# Side-chain changes in a minibinder against YhcF

The target was YhcF, a GntR-family DNA-binding transcriptional regulator from Actinomycetes.

Target sequence: MNEDAGPIFRQVAAEIENAIVDGSLAEESQAPSSNELAAFHRINPATAAKGLNQLVADGVLTKRRGVGMFVATGAREQLLKRRRGEFADQYVRPLMTEAQKLGISAGELAAMIDDWTNQR

Starting minibinder: MSEEEYMRRYREVKREIRELAEILKEIRERSKELEMTEDELSKLSFLEKFAEKVKRLLKDPKNYPEASQNFGAFKFHFKIFMRILREGIRRRRQ

Predicted structure:
């Protein structure tokens, strides 16, 4: 993990979220412990715990006292819905900003998207 | 769950951890050729130790529930490690 890519605890949370979204970490299964994450990434256990606790606060994980944290039922759909709602600001706005800098017209951009879509 | 299904799942986990541990062994043997970084070697060591923990649990079929849980956690970290290693190799060769 790289401090230059933002706060480490957010990177821990994102790693777990990505596994939930891609299906490799199943709903209702146990998430990695803070000690496992800390050992694997060589980070402070408190920092790993902060990442996991953010996911609990978001409703993505649930804490089972004395056992650990588990992926909440519905977490994948919740994450997908959130990411769709944020899509314009996180991807389209930067895309349009860069296109404007490079002199890429709306027509050229639409053609690029069409080309990508038709390769499917 | 029937005893037949329990033993089938138990044998499946035993087979899978052996396969993934063999991949870790191959990576260890090629670690100089792959020019693995200190961070990559640290993660490899973490996984090697974790694999041994899972194997120890699997020596007794009664430990299957705990072994299965630990194997799930092992697979999570294994997947992340393989992505990190593949990206590292690509960057070093470009």
């Amino acid at each position: 993990m790289n401090e230059d890519a933002g706060p480490i605890f957010r990177q821990v949370a994102a790693e777990i979220e990505n596994a939930i979204v891609d299906g490799s970490l199943a709903e209702e299964s146990q998430a990695p412990s803070s000690n496992e994450l800390a050992a694997f990434h060589r980070i402070n256990p408190a920092t790993a715990a902060k990442g996991l606790n953010q996911l609990v606060a978001d409703g993505v994980l649930t804490k089972r006292r004395g056992v650990g944290m588990f992926v909440a039922t519905g977490a994948r759909e919740q994450l997908l819905k959130r990411r769709r709602g944020e899509f314009a600001d996180q991807y389209v706005r930067p895309l349009m900003t860069e296109a404007q800098k490079l002199g890429i017209s709306a027509g050229e951009l639409a053609a690029m998207i069409d080309d990508w879509t038709n390769q499917r | 769950m029937s005893e037949e299904e329990y033993m089938r799942r138990y044998r499946e986990v035993k087979r899978e951890i052996r396969e993934l541990a063999e991949i870790l062994k191959e990576i260890r043997e090629r670690s100089k050729e792959l020019e693995m970084t200190e961070d990559e070697l640290s993660k490899l060591s973490f996984l090697e130790k974790f694999a041994e923990k899972v194997k120890r649990l699997l020596k007794d079929p009664k430990n299957y529930p705990e072994a299965s849980q630990n194997f799930g956690a092992f697979k999570f970290h294994f997947k992340i490690f393989m992505r990190i290693l593949r990206e590292g190799i690509r960057r070093r060769r470009q």

All structures and changes in binding described here were predicted by a computational model rather than measured.

## Helix 2 and the target's Glu36–Arg42 stretch

The first trial made the change F46Y in the binder's second helix, where Phe46 rested against the target's Ala39 and Phe40. Built from the starting design, the initial baseline, this variant was predicted to be the weaker binder. Tyrosine kept both contacts, but the binder's Phe50 and His77 lost touch with the target's Glu36. The added hydroxyl may have disturbed the neighboring side chains.

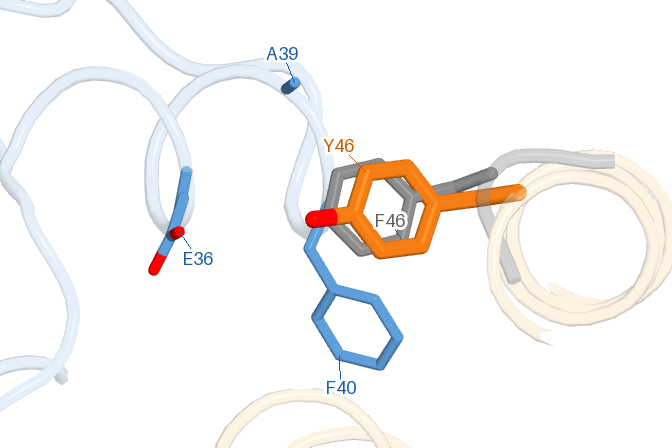
F46Y is shown near the target's Glu36, Ala39 and Phe40, with the old side chain gray, the new one orange and target residues blue. These views use one predicted model apiece and draw its polar contacts as dashes; the discussion ignores those that don't recur across predictions.

Next came E38Q, also in helix 2, where Glu38 only grazed the target's Arg42. In terms of predicted binding, it was neither a gain nor a loss, and it was not kept. Glutamine made the same marginal contact, suggesting that the negative charge contributed little.

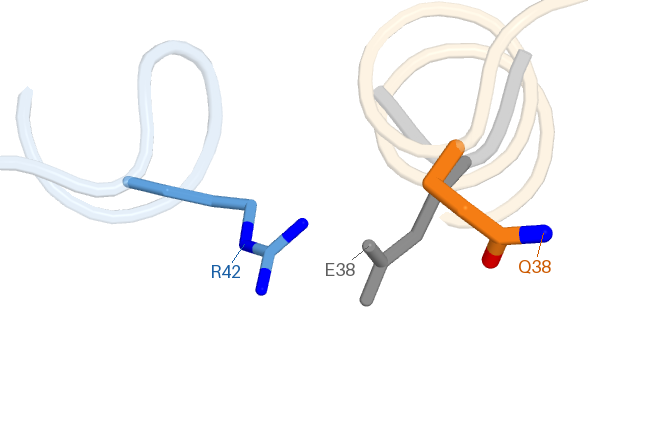
E38Q is shown beside the target's Arg42.

F50W enlarged a helix 2 ring that lay against the target's Glu36. Carrying it, the binder was expected to attach far less firmly. Tryptophan still met Glu36, so the contacts did not explain the loss, although the bulkier indole may have fitted poorly.

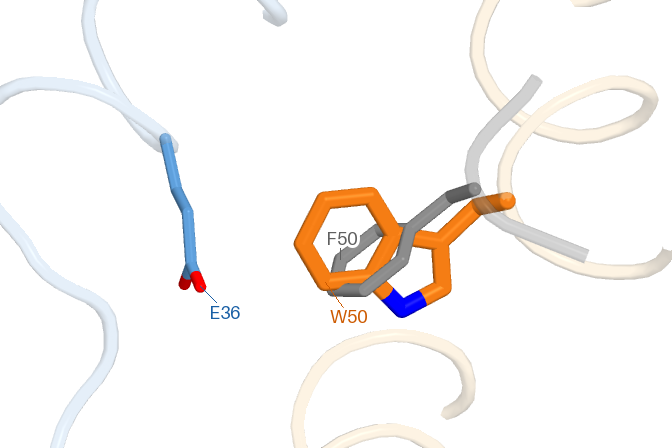
F50W is shown with the target's Glu36.

## Helix 3 and the target's loops

K79V replaced a helix 3 lysine that formed a salt bridge with the target's Asp22 and touched its Ser24. The variant was modelled as neither stronger nor weaker than the baseline, and Lys79 stayed. Valine made no consistent contact with the target. The salt bridge was probably worth little, as is common when water competes for both charges.

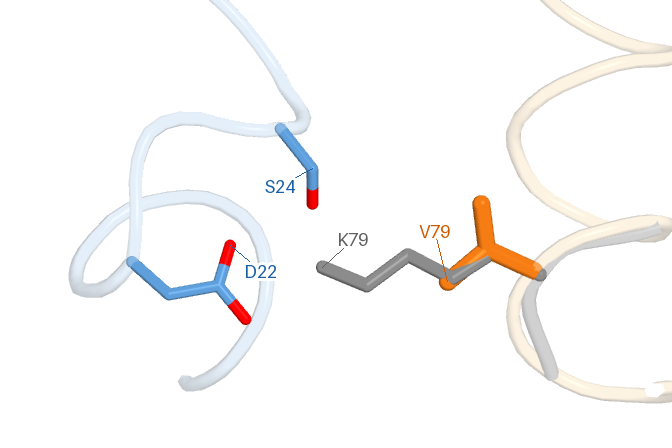
K79V is shown near the target's Asp22 and Ser24.

A73I altered a small helix 3 residue that scarcely reached the target's Glu36. For predicted binding, this was an improvement, and the variant became the baseline. Isoleucine lay against the target's Gln30, Ala31 and Pro32. The larger side chain probably filled vacant space along this loop, outweighing the loss of the binder's Gln69 hydrogen bond to Gln30 and its His77 contact with Glu36.

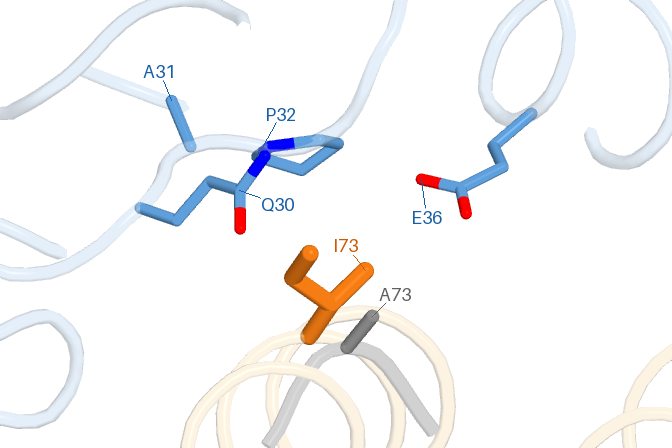
A73I is shown with the target's Gln30, Ala31, Pro32 and Glu36.

## Helix 2 at the target's Phe40 and Glu36

K43L replaced a lysine that leaned on the target's Phe40 and hydrogen-bonded to its backbone. With this change, the binder was predicted to hold much less firmly. No reliable bound arrangement emerged, so the new contacts were unknown. Leucine's side chain cannot donate a hydrogen bond, which suggested that the link to the target backbone helped position the binder.

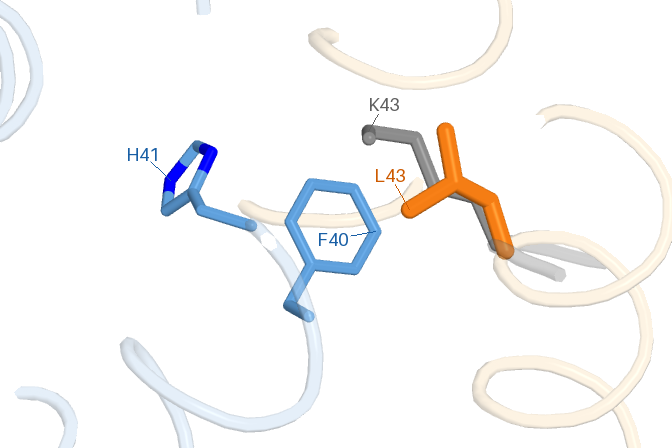
K43L is shown beside the target's Phe40 and His41.

F50T put a small polar residue in place of the ring that covered the target's Glu36. The resulting variant was computed to be the weaker binder by a wide margin, and its placement on the target was uncertain. With both a larger and a smaller replacement faring badly, position 50 appeared to need something close to phenylalanine's size and shape.

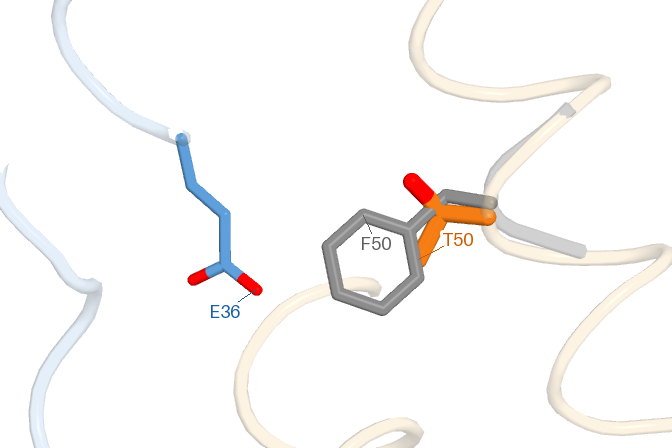
F50T is shown near the target's Glu36, with the variant laid onto the baseline's pose.

## Helix 3 between the target's two helices

F76L changed a binder residue that spanned the target's Glu15, Ile16 and Ala19, in one helix, and the loop residue Pro32. In predicted binding, it was a large step backward. Leucine reached only Pro32, and the binder's His77 lost contact with the target's Leu37. The smaller side chain probably left a largely nonpolar hollow underfilled, and a new salt bridge from the binder's Arg83 to Glu15 did not compensate.

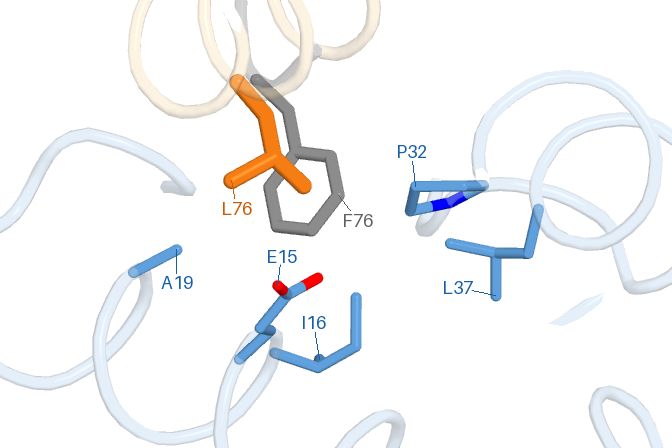
F76L is shown among the target's Glu15, Ile16, Ala19, Pro32 and Leu37.

H77E altered the adjacent binder residue, which touched the target's Leu37 and Phe40. Carrying it, the binder was expected to attach far less firmly. Glutamate kept the Phe40 contact but lost Leu37 and placed a negative charge close to the target's Glu36, making repulsion a likely cause. The binder's Phe46 also lost contact with Glu36, while its Leu47 reached Phe40 and its Arg83 paired with Glu15.

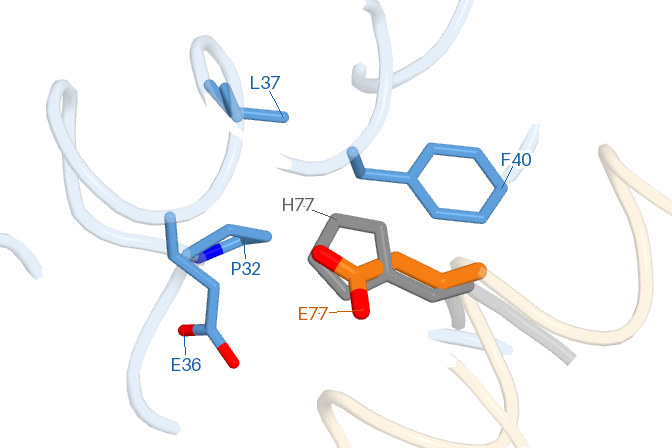
H77E is shown with the target's Pro32, Glu36, Leu37 and Phe40.

## The target's Gln30 loop

I73N revisited the binder residue lying along the target's Gln30, Ala31 and Pro32. This variant was predicted to be neither stronger nor weaker than the baseline, which kept Ile73. Asparagine retained only Pro32, but the binder's His77 regained contact with the target's Glu36 and hydrogen-bonded to it, perhaps offsetting the loss. Reaching Pro32 seemed to matter more here than being hydrophobic.

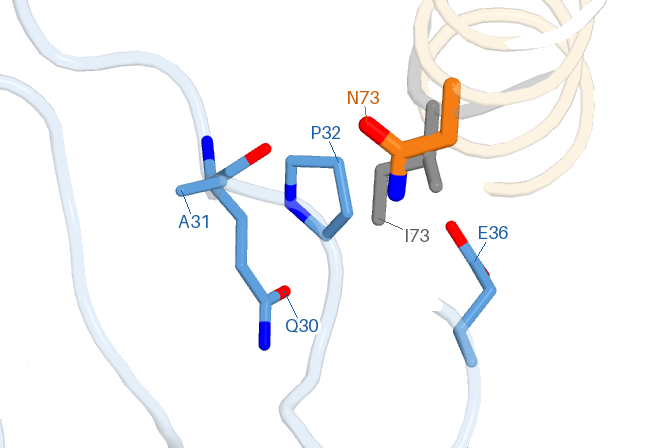
I73N is shown with the target's Gln30, Ala31, Pro32 and Glu36.

Q69D shortened and charged a helix 3 side chain that touched the target's Gln30. In terms of modelled binding, it was neither a gain nor a loss, and it was set aside. Aspartate still met Gln30, suggesting a tolerant position. Elsewhere, the binder's Arg83 paired with the target's Glu15, and its Ser42 separated from the target's Arg42.

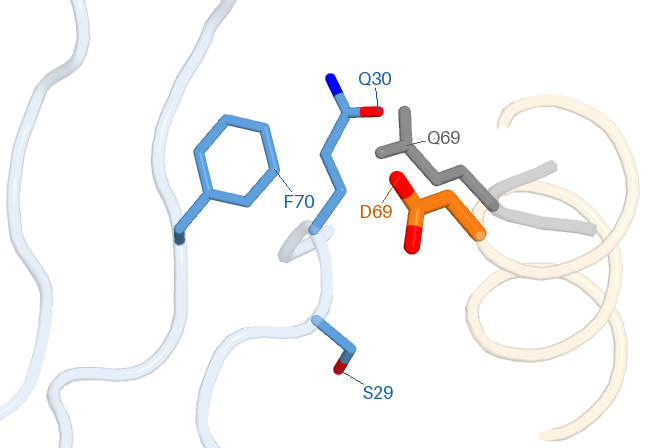
Q69D is shown near the target's Ser29, Gln30 and Phe70.

## Helix 1 and the surfaces around the target's Phe40

K14R exchanged one basic residue for another in the binder's first helix, where Lys14 had no steady contact with the target. With it, the binder was expected to attach about as firmly as before, and the baseline stood. Arginine also stayed clear of the target, which probably explained the indifference.

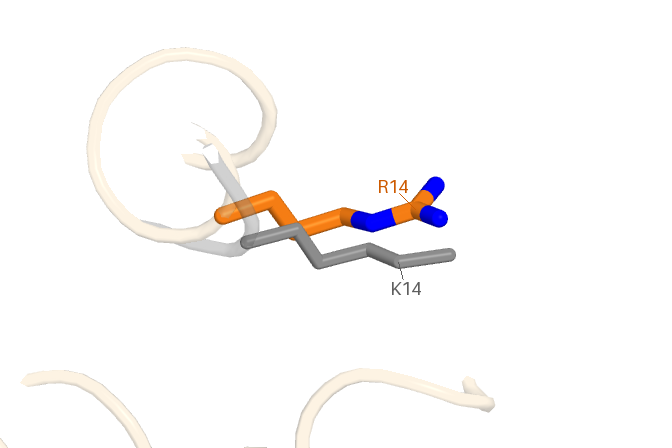
K14R is shown with no target residue close enough to be drawn.

I80H replaced a helix 3 isoleucine that sat against the target's Glu15 and Phe40. The variant was predicted to be much the weaker binder. Histidine kept both contacts, added one with the target's His41 and hydrogen-bonded to Glu15. However, the binder lost a salt bridge from Glu38 to the target's Arg42, as well as the contact between its Phe46 and the target's Glu36. A polar ring may have suited the space beside Phe40 poorly and shifted the fit.

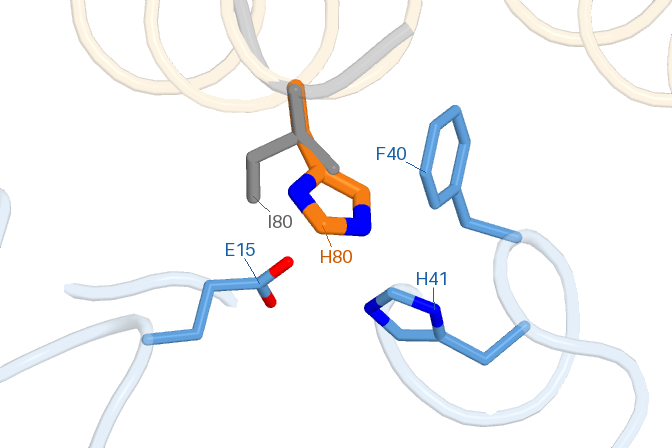
I80H is shown with the target's Glu15, Phe40 and His41.

H77V put a small nonpolar side chain where the binder's histidine touched the target's Leu37 and Phe40. For computed binding, this was neither a gain nor a loss, and it was not adopted. Valine reached only Phe40. Its greater hydrophobicity may have balanced its shorter reach, and unlike glutamate it brought no charge near the target's Glu36.

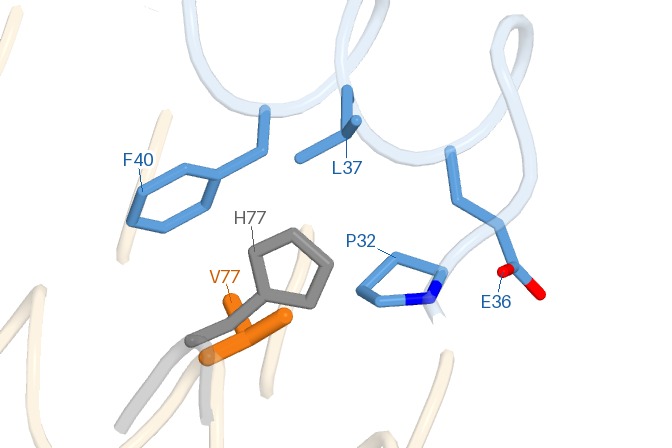
H77V is shown with the target's Pro32, Glu36, Leu37 and Phe40.

F46L removed a helix 2 ring that, in this baseline, covered the target's Glu36, Ala39 and Phe40. Carrying the change, the binder was predicted to attach less firmly. Leucine only brushed Ala39 and Phe40. The binder's Ser42, Phe50 and His77 lost their respective contacts with the target's Arg42, Glu36 and Leu37, while helix 3 gained contacts with Pro32, His41 and Glu15. Taken with the tyrosine trial, this suggested that an unsubstituted phenyl ring seated helix 2 best.

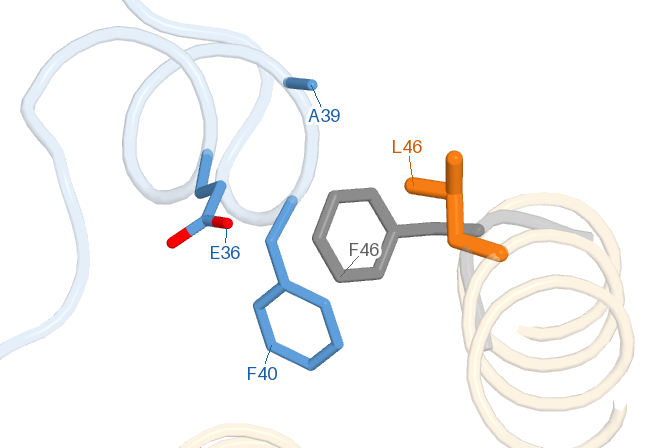
F46L is shown beside the target's Glu36, Ala39 and Phe40.

R18K changed a helix 1 arginine that had no lasting contact with the target. The variant was modelled as neither stronger nor weaker, and Arg18 was retained. Lysine preserved the charge and likewise did not engage the target, so the interface probably felt little difference.

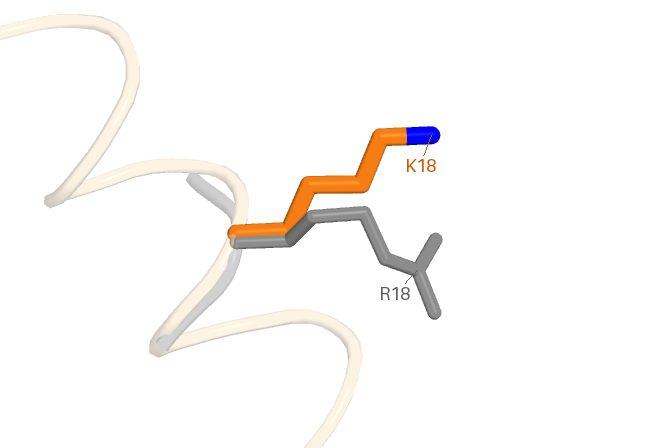
R18K is shown with no target residue near enough to be drawn.

H77F placed a larger, nonpolar ring where the binder's histidine met the target's Leu37 and Phe40. In terms of predicted binding, it was an improvement, and it joined A73I in the baseline. Phenylalanine kept both contacts and extended to the target's Pro32 and Glu36. It probably combined the hydrophobicity of valine with enough reach to cover this surface, without the repulsion that glutamate introduced.

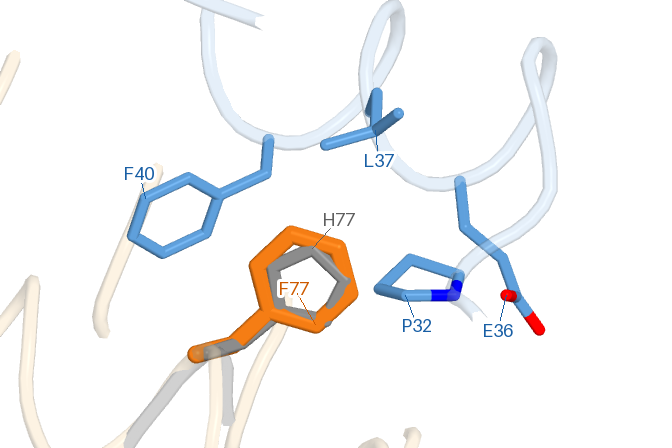
H77F is shown with the target's Pro32, Glu36, Leu37 and Phe40.

E38Q was then tested on the new baseline, where the binder's Glu38 lay just within reach of the target's Arg42. With it, the binder was expected to attach with about equal firmness, and Glu38 stayed. Glutamine again only skimmed Arg42, consistent with a minor role for this position. The binder's Phe76 lost contact with the target's Leu37 at no evident cost.

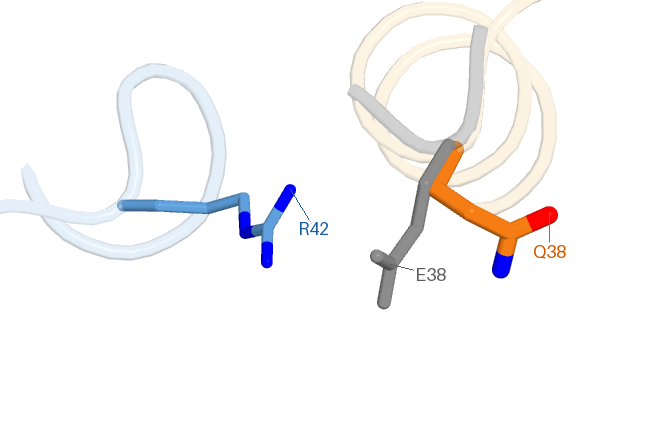
E38Q is shown next to the target's Arg42.

## The whole interface

The best design was A73I/H77F. It was predicted to bind far more strongly than the starting design, and its interface was modelled with confidence.

Final sequence: MSEEEYMRRYREVKREIRELAEILKEIRERSKELEMTEDELSKLSFLEKFAEKVKRLLKDPKNYPEASQNFGIFKFFFKIFMRILREGIRRRRQ

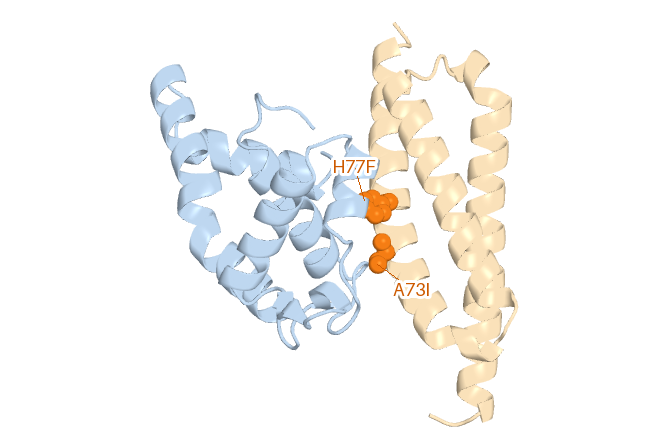
The final complex is shown with the target pale blue, the binder pale orange and the side chains changed by A73I/H77F as orange spheres.

The predictions favored close, mostly nonpolar coverage of the target surface formed by Ile16, Ala19, Pro32, Leu37 and Phe40. On the binder's helix 3, this meant phenylalanine at positions 76 and 77, isoleucine rather than histidine at 80, and a side chain at 73 long enough to reach Pro32, whether isoleucine or asparagine. On helix 2, they favored phenylalanine at 46 and 50, against the target's Glu36–Phe40 helix, and Lys43 with its hydrogen bond to the backbone of Phe40.

Binder positions 14, 18, 38, 69 and 79 tolerated the changes tried. The final model also had salt bridges from the binder's Asp39 to the target's Arg42 and from its Lys53 to the target's Glu36, and a contact between its Phe81 and the target's Phe40, but these positions were not tested.

The predictions argued against shrinking the binder's rings at 46, 50 or 76, enlarging those at 46 or 50, removing the hydrogen-bond donor at 43, or placing a negative charge at 77 beside the target's Glu36. New polar bonds to the target's Glu15 never came with a predicted gain, whereas both improvements came from larger nonpolar side chains that reached its Pro32.